A phenylalanine stands out in a loop of the target, with a glutamate just before it, so a greasy ring and a negative charge sit side by side for a binder to meet. The target is an AMIN domain-containing protein from Planctomycetota, and the sequence used here may be one domain of it. The binder is a helical miniprotein of 68 residues. Every structure and every verdict below is computed, not measured, and an experiment might rank these designs differently.

Target sequence: MNRPLLTMTIAASLTALSALTGCRGTAATTPEYRYELASIPYPKSAKAAPDVDIVAARQGENLRLVNRTPWEYTDIEVWINQQYVYRIDKIDIGSDNLIPLSEAINEFEIPFPLGTFLRPEKGFPVVLTELYDPKTQLKYRLNTPPVRDEPGIFW

Starting design: SPVEEILEQMLDVAEYLEDEELAERFIRRPRTRNTVRLLAADAGEEMDDEELEEFEEAFLEAVRERRR

Co-folded model of the target and the binder:
């Protein structure tokens, strides 16, 4: 007859384990690296460069980046919804890249939400994607197609 | 509803946060407020400051309910 006390203790432990399990399931990076990414400020005051023709769209658990510019980009930050950051060593001319969204981190060391087990298709939309180059302090808006519940509204 | 869907999405992030105090800090951060505004705009909903505060309060109420 120890059900209420043991149940409460187990429930609290399961809640903590669920949080840890969730982090474990999305942690393709080390905690030290996640802390490093979480410390990067969003470049709010960076000079706006002209938009670049890099198509950036969510594809499942990845952000797909298709570089249609005549330039390569090195040692840059990709910002998603002005909240999550991912570092890329290089985006080659004409390349088609897949970035794991679980490796994009916010200031609370939380990875980009991919959805839940019960609603995996309900993960966060990618609505704004920006490229920031710390070497030049230039910020570029990427070509992110609109995401909507209603199909075909944008041109 | 687009706002309810956004609320569910933000609550999924809250599962990484240990307590209500940290969830409040998260939802009220300028970066997070901008994210909510961006998500709403993408869904065809413009949110002013009062609507953002109502959203944040709904978020915190839902966090409290999930942690019972």
């Amino acid at each position: 007859m120890n059900r209420p006390l043991l149940t409460m203790t187990i429930a609290a432990s399961l809640t903590a384990l669920s949080a840890l399990t969730g982090c474990r399931g999305t942690a393709a990076t080390t905690p030290e690296y996640r802390y490093e990414l979480a410390s990067i400020p969003y470049p709010k005051s960076a000079k706006a460069a002209p938009d670049v023709d890099i198509v950036a769209a969510r594809q499942g658990e990845n952000l797909r980046l298709v570089n249609r510019t005549p330039w390569e980009y090195t040692d840059i930050e990709v910002w998603i919804n002005q909240q999550y950051v991912y570092r890329i060593d290089k985006i080659d001319i004409g390349s088609d890249n897949l970035i794991p969204l679980s490796e994009a981190i916010n200031e609370f060391e939380i990875p980009f939400p991919l959805g839940t087990f019960l609603r995996p298709e309900k993960g966060f939309p990618v609505v704004l994607t920006e490229l920031y180059d710390p070497k030049t302090q230039l910020k570029y808006r990427l070509n992110t197609p609109p995401v909507r519940d209603e199909p075909g509204i944008f041109w | 509803s687009p706002v309810e869907e956004i609320l569910e999405q933000m609550l999924d992030v809250a599962e990484y946060l240990e307590d209500e105090e940290l969830a409040e800090r998260f939802i009220r951060r300028p970066r997070t407020r901008n994210t909510v505004r961006l998500l709403a705009a993408d869904a065809g909903e413009e949110m002013d400051d009062e609507e953002l505060e109502e959203f944040e309060e709904a978020f915190l109420e839902a966090v409290r309910e999930r942690r019972r």

The phenylalanine is F108 of the target and the glutamate is E107. Around them lie the strand residues W79, Q83 and Y84, the loop residues N81 and Q82, and a second greasy patch formed by I110, P113, F124, P125 and V127. In the starting design, binder helix 1 lies along I110 and F124, binder F26 rests on F108, and binder helix 3 runs past Q83 with R31 reaching E107. Each trial below changes the current lead, which at first is this starting design.

Trial 1 is F26Y, on binder helix 2. The variant is expected to be a stronger binder than the starting design, and it becomes the current lead. F26 rests its ring on target F108. Y26 keeps that contact and adds a hydrogen bond to the side chain of target Q83. The likely reason is that the added hydroxyl gives a polar neighbor a partner while the aromatic ring stays in place.

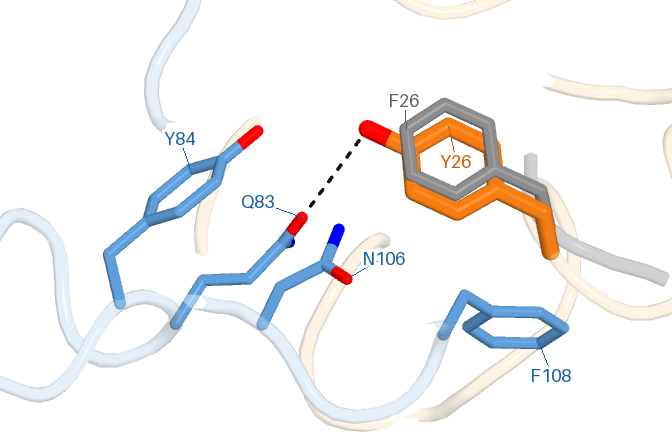
F26Y on the binder, with the old side chain in gray, the new one in orange and target residues Q83, Y84, N106 and F108 in blue. Only one of the repeated predictions is pictured each time, with dashes for its possible hydrogen bonds; the text follows the consensus of the predictions, so the two can differ.

Trial 2 is T35S, on binder helix 3. This substitution, too, is expected to give a stronger binder, and the lead passes to it. T35 hydrogen-bonds to the backbone of target N81 and to the side chain of Q83. S35 keeps the bond to N81 and now sits against Q83 without a clear hydrogen bond to it. Elsewhere, binder R31 loses its salt bridge with E107 in this model, which makes the gain harder to read. Perhaps the smaller serine simply fits more easily here while still offering a hydroxyl.

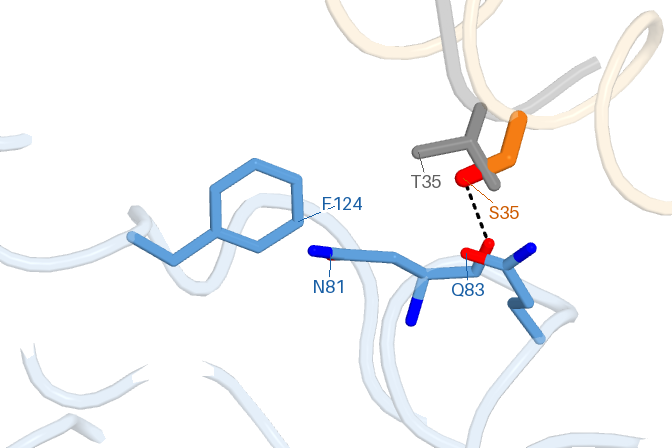
T35S on the binder, beside target residues N81, Q83 and F124.

Trial 3 joins four substitutions, Y16Q/R29D/P30E/T32A: one on helix 1, one in the loop before helix 3, and two at the start of helix 3. The combination is expected to be a stronger binder and becomes the current lead. Q16 still touches target I110 but no longer P111. D29 replaces an arginine that paired with E107, and so brings two negative charges close together. E30, where the proline had no steady contact, forms a salt bridge with target K44. A32 gives up the hydrogen bond that T32 made to Q83. The new salt bridge is the most plausible source of the gain, but the four changes are never separated, so none can be credited.

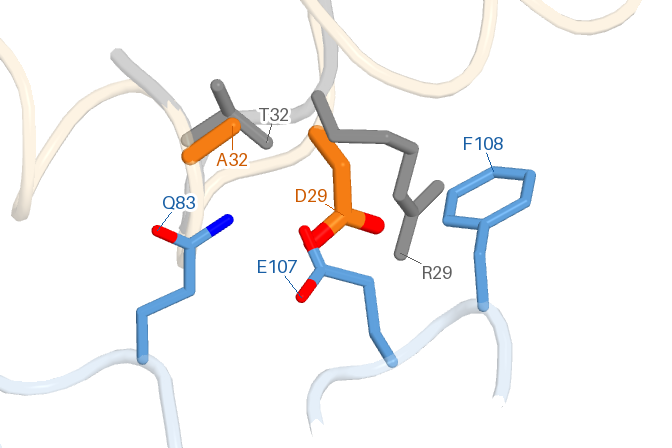
R29D and T32A on the binder, near target residues Q83, E107 and F108.

Trial 4 is R31F, on binder helix 3. The variant is expected to be a much weaker binder, and the current lead stays. In that lead, R31 is the busiest residue of the interface: its side chain hydrogen-bonds to the backbone of target I40 and Q83, pairs with E107, and lies against Y42 and W79. With F31 the model no longer settles on a reliable placement of the binder, so no new contacts can be read. A phenylalanine has neither the charge nor the hydrogen-bonding groups of arginine, which probably accounts for the loss.

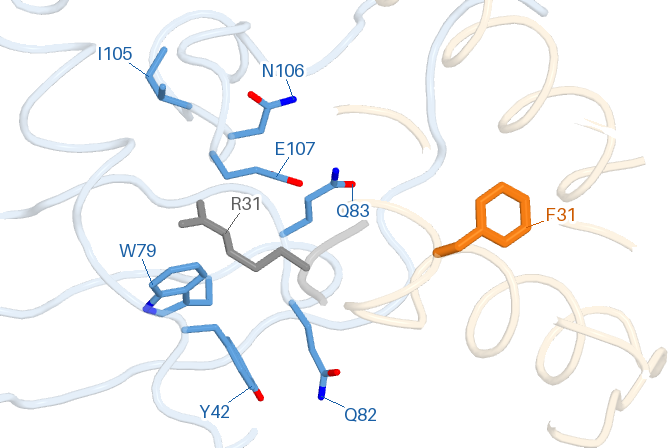
R31F laid onto the earlier design's pose, with target residues Y42, W79, Q82, Q83, I105, N106 and E107.

Trial 5 is R25Y, on binder helix 2. It is expected to be a weaker binder than the current lead, which is kept. R25 lies against target F108, and so does Y25. Tyrosine might seem a natural neighbor for a phenylalanine, yet the prediction does not favor it, and the contacts, unchanged in kind, do not show why.

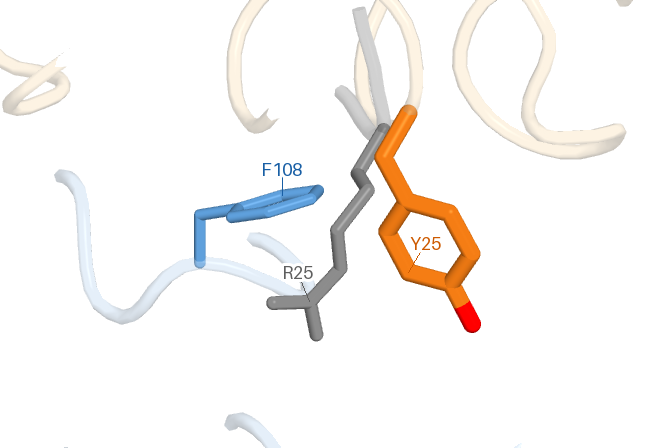
R25Y on the binder, next to target residue F108.

Trial 6 is Q16H/L22K/R31Y/A32R, spread over binder helices 1, 2 and 3. Together these substitutions are expected to make a much weaker binder, so the lead does not change. Before them, Q16 touches target I110, L22 and A32 make only marginal contact, and R31 holds its network around Q83 and E107. Afterward the binder has no dependable position on the target. Losing the arginine at 31 is a likely contributor, since tyrosine carries no positive charge for E107, but three other changes came with it and the blame cannot be divided.

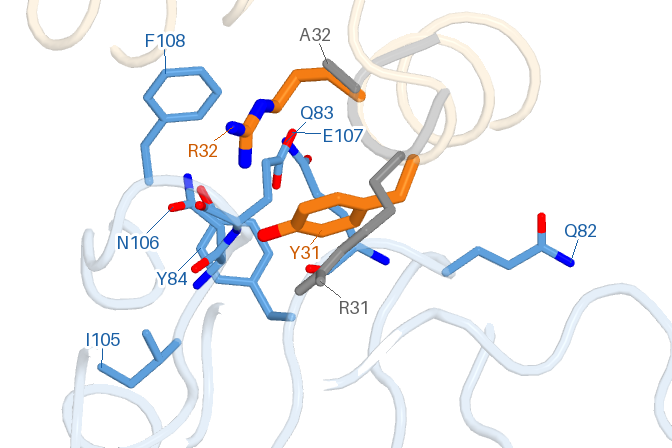
R31Y and A32R laid onto the earlier design's pose, with target residues Q82, Q83, Y84, I105, N106, E107 and F108.

Trial 7 is R31I, a single substitution on binder helix 3. Much weaker binding is predicted, and the current lead stands. The side chain removed is the one that bonds to the backbone of I40 and Q83 and pairs with E107 on the target. Isoleucine is greasy and uncharged, so it can presumably replace none of those polar contacts. The model again finds no trustworthy pose.

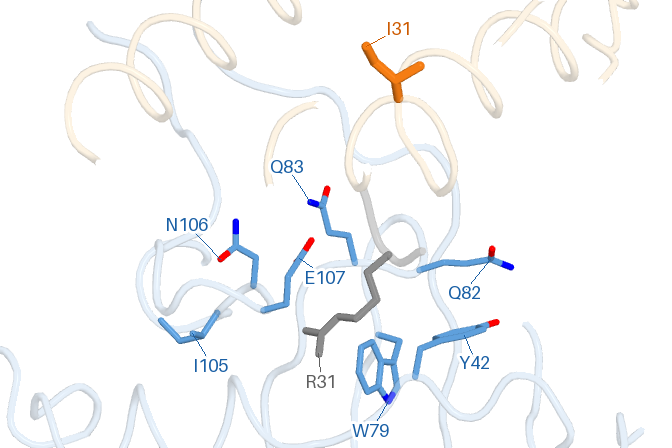
R31I laid onto the earlier design's pose, with target residues Y42, W79, Q82, Q83, I105, N106 and E107.

Trial 8 is R31L, at the same position. This variant is also expected to be a much weaker binder, and the lead is unchanged. Leucine has a different shape from isoleucine but the same lack of charge, and the binder's placement is again uncertain. The shared feature suggests that the missing polar groups matter more here than the exact form of the greasy side chain.

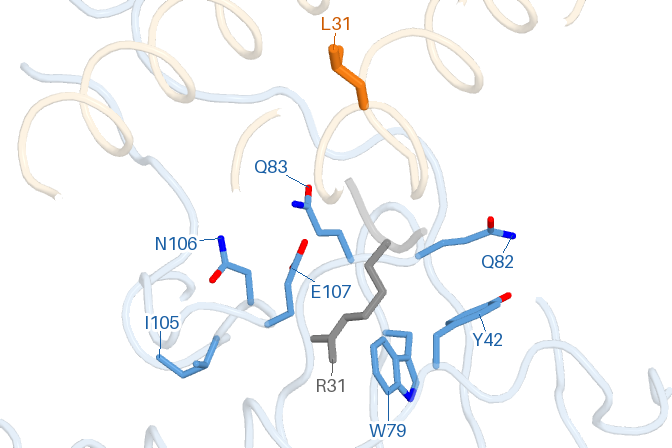
R31L laid onto the earlier design's pose, with target residues Y42, W79, Q82, Q83, I105, N106 and E107.

Trial 9 is Q9A, on binder helix 1. The variant is expected to bind about as well as the current lead, which is retained. The side chain of Q9 hydrogen-bonds to the backbone of target E121 and G123 and rests on F124. A9 keeps only the contact with F124, and the salt bridge between binder D12 and target K122 also disappears from the model. That so much polar contact can go with little effect suggests that it adds little to the predicted binding.

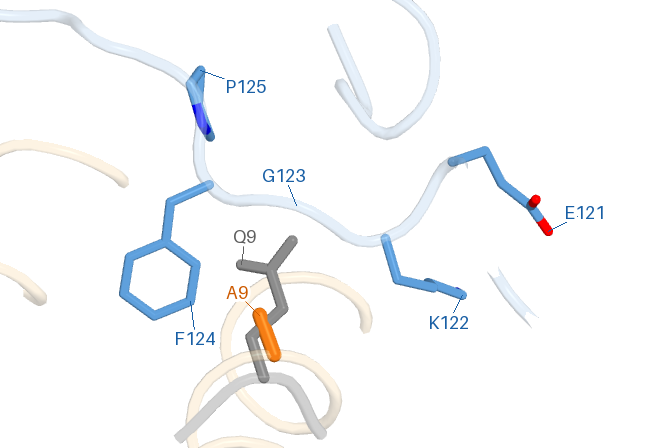
Q9A on the binder, near target residues E121, K122, G123, F124 and P125.

Trial 10 is R25L/Y26F/S35M/D42E, with two substitutions on binder helix 2 and two on helix 3. The set is expected to be a much weaker binder, and the current lead remains. L25 and F26 both still touch target F108, but F26 has lost the hydrogen bond to Q83. M35 gives up its own bond to Q83 and spreads over N81, Y84 and F124, while E42 stays on V127 and gains a bond to the backbone of V147. Two lost hydrogen bonds to one glutamine may explain much of the drop, though the trial cannot say which change matters most.

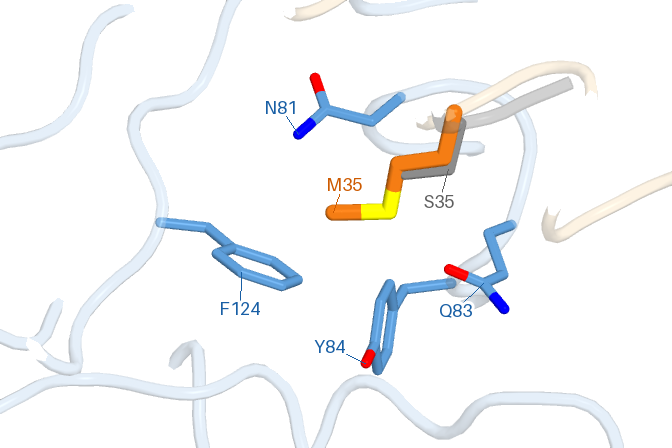
S35M on the binder, beside target residues N81, Q83, Y84 and F124.

Trial 11 is Q9R/A40L/E45V/E53D, which reaches from binder helix 1 through helix 3 and the following loop to helix 4. It is expected to be a weaker binder, and the lead is kept. R9 retains the hydrogen bonds to the backbone of target E121 and G123, and also leans on K122. Positions 40, 45 and 53 have no steady contact with the target before or after. One possible cause is the placing of a positive arginine beside a positive lysine, but the other three changes could act through the binder's own fold.

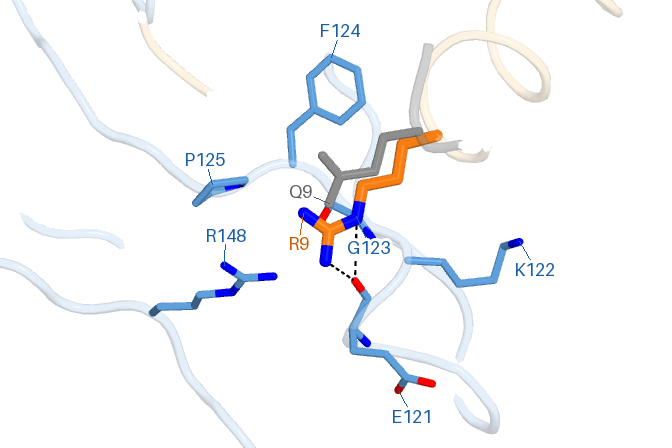
Q9R on the binder, near target residues E121, K122, G123, F124, P125 and R148.

Trial 12 is D42A, toward the end of binder helix 3. Little change in binding is predicted, and the current lead stays in place. D42 rests against target V127, and A42 does the same. In the current lead the aspartate's charge has no partner on the target, so there is probably little to lose by removing it.

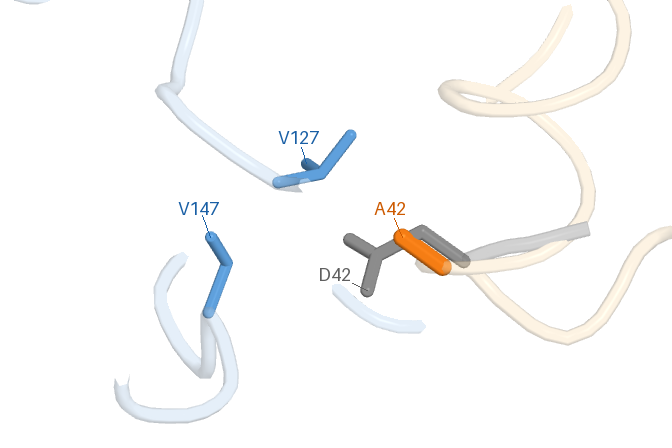
D42A on the binder, with target residues V127 and V147.

Trial 13 is D12S/L17F/S35K/L39I, on binder helix 1, the loop after it and helix 3. The combination is expected to be a much weaker binder and does not displace the lead. Beforehand, D12 pairs with target K122, L17 touches F108 and I110, S35 bonds to Q83, and L39 covers P125 and V127. Afterward no reliable pose is left to compare. The changes disturb several contacts at once, and nothing here isolates the one responsible.

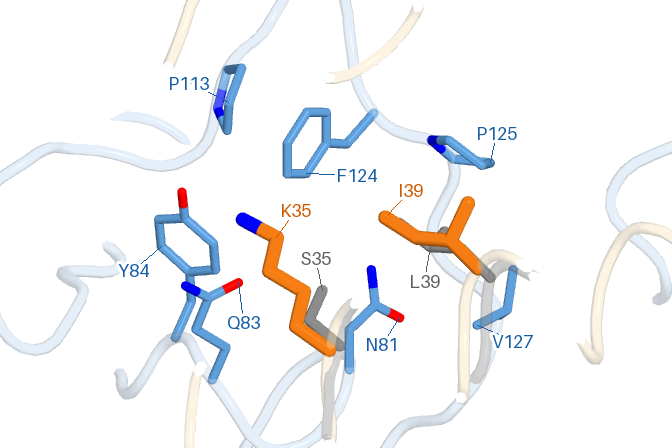
S35K and L39I laid onto the earlier design's pose, with target residues N81, Q83, Y84, P113, F124, P125 and V127.

Trial 14 is V13A, on binder helix 1. The variant is expected to be a weaker binder, so the current lead holds. V13 fills space against target I110 and F124; A13 reaches only P113. The hydrogen bond from Q9 to the backbone of E121 is lost as well, but trial 9 removed that bond with little effect. The smaller side chain probably covers too little of this greasy patch.

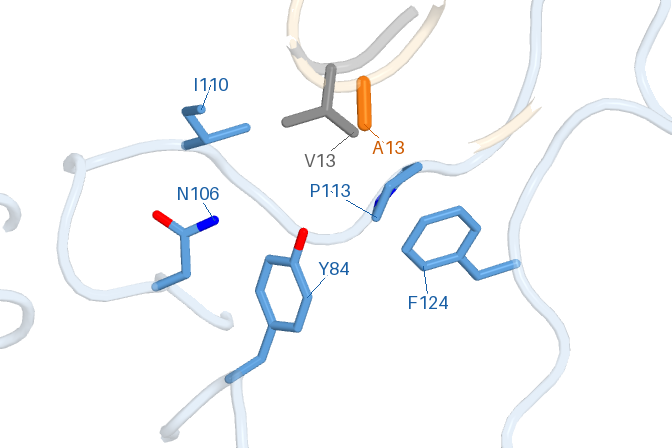
V13A on the binder, near target residues Y84, N106, I110, P113 and F124.

Trial 15 is Y26M, back on binder helix 2. It is expected to be a much weaker binder, and the lead is not replaced. M26 still touches target F108 but cannot make the hydrogen bond to Q83. A new salt bridge between binder E8 and target K122 does not make up for this. Methionine lacks both the ring and the hydroxyl of tyrosine, and the loss of the two together is the likely cause.

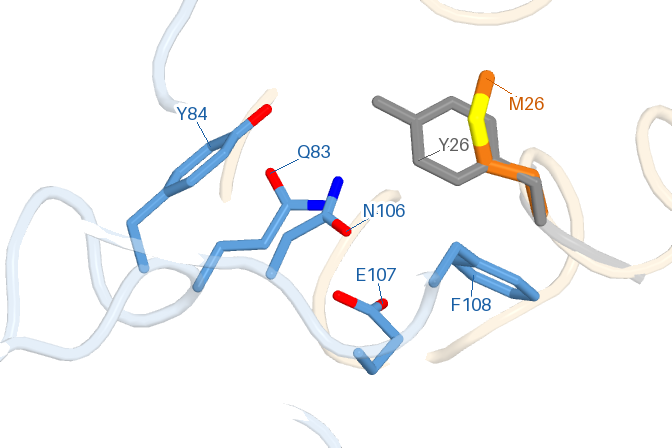
Y26M on the binder, with target residues Q83, Y84, N106, E107 and F108.

Trial 16 is M10F, on binder helix 1. The substitution is expected to yield a stronger binder and becomes the current lead. Both M10 and F10 rest on target F124, so the partner does not change. The aromatic ring may simply suit a phenylalanine better than methionine's flexible chain does.

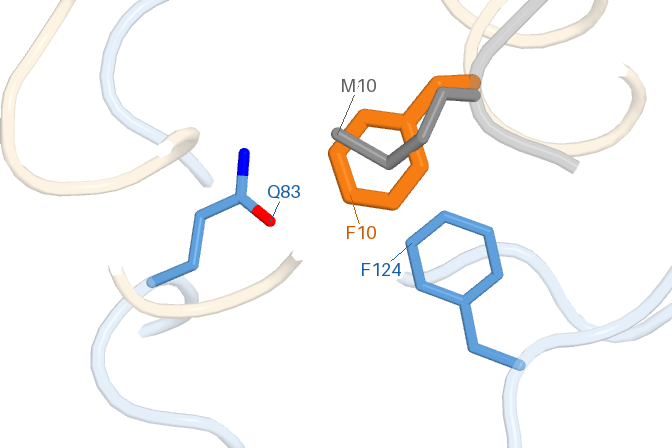
M10F on the binder, beside target residues Q83 and F124.

Trial 17 is V3E, near the start of binder helix 1. The variant is expected to be neither a clearly stronger nor a clearly weaker binder, and the lead stays as it is. Neither V3 nor E3 has a steady contact with the target. Two contacts shift elsewhere, R31 with the backbone of A38 and L39 with V127, but position 3 is too remote for the contacts to explain them.

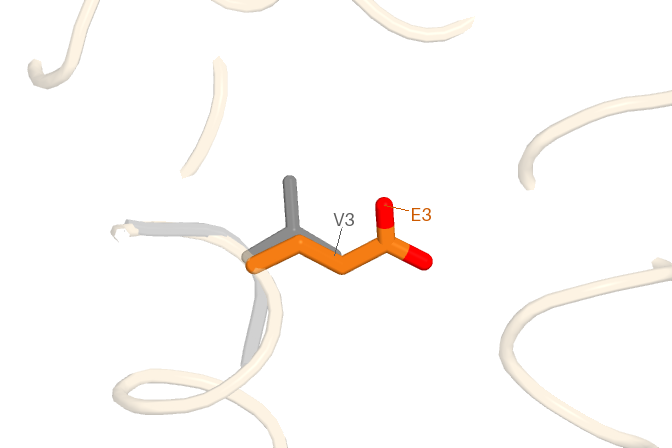
V3E on the binder, with the old binder laid onto the new pose and no target residue close enough to be drawn.

Trial 18 is Q9L, on binder helix 1. Its predicted binding is about the same as that of the current lead, which is kept. L9 drops the hydrogen bonds to the backbone of target E121 and G123 and lies against K122 and F124 instead. As with alanine in trial 9, losing those bonds seems to cost little, perhaps because contact with F124 remains.

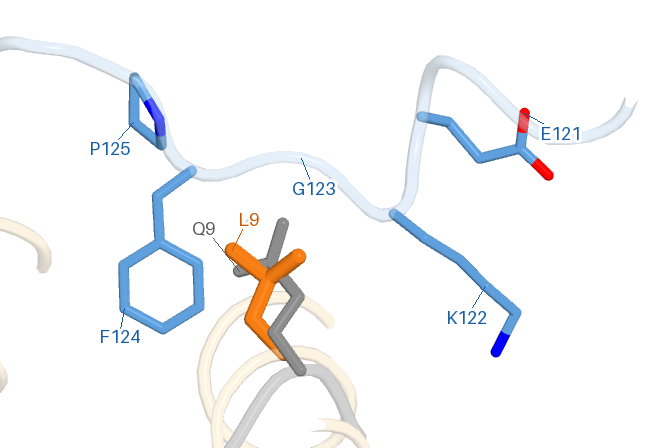
Q9L on the binder, near target residues E121, K122, G123, F124 and P125.

The overall best is therefore the design from trial 16, which carries F26Y, T35S, Y16Q/R29D/P30E/T32A and M10F. It is expected to be a much stronger binder than the starting design, with a confidently modelled interface.

Final design: SPVEEILEQFLDVAEQLEDEELAERYIRDERARNSVRLLAADAGEEMDDEELEEFEEAFLEAVRERRR

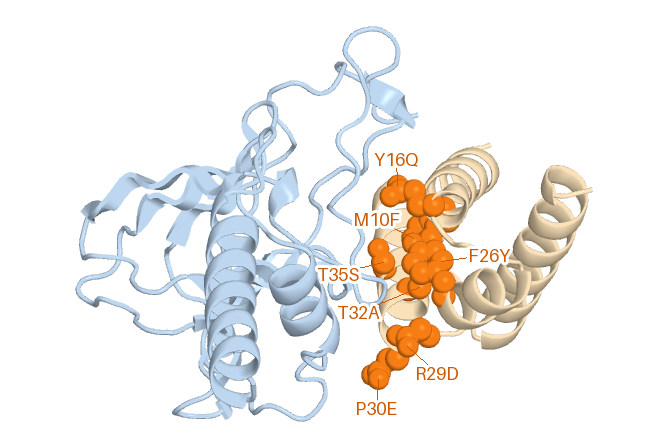
The whole final complex, with the target in pale blue, the binder in pale orange and the side chains that differ from the starting design as orange spheres.

What this target wants from a binder, as far as the predictions favor anything, is first an arginine at position 31. It answers the charge of target E107 and bonds to the backbone of I40 and Q83. Phenylalanine, isoleucine and leucine each fail there alone, and tyrosine fails in company. Next comes an aromatic ring with a hydroxyl at position 26, to cover F108 and bond to Q83. Phenylalanine does less well and methionine much worse. Position 35, also facing Q83, favors a small side chain with a hydroxyl, serine over threonine; methionine and lysine appear only in poor combinations, so the case against them is weaker.

Along helix 1 the target offers a greasy surface. Position 10 favors an aromatic ring against F124, and position 13 needs at least the bulk of valine near I110 and F124. Position 25 is better left as arginine than changed to tyrosine, for reasons the contacts do not reveal. A glutamate at position 30 can pair with K44, and it came in with a successful group, but its own share is unknown.

Other positions are more forgiving. Position 9 accepts alanine or leucine in place of glutamine, position 42 accepts alanine, and position 3, away from the target, accepts glutamate. Arginine at position 9 is a doubtful choice beside K122, though it was tried only alongside other changes. The main things to avoid are greasy replacements for the arginine that meets E107, and the loss of the hydroxyl that meets Q83. A contact that looks good in a model is not always one the prediction depends on: the hydrogen bonds of Q9 can go at little cost, while those of R31 apparently cannot.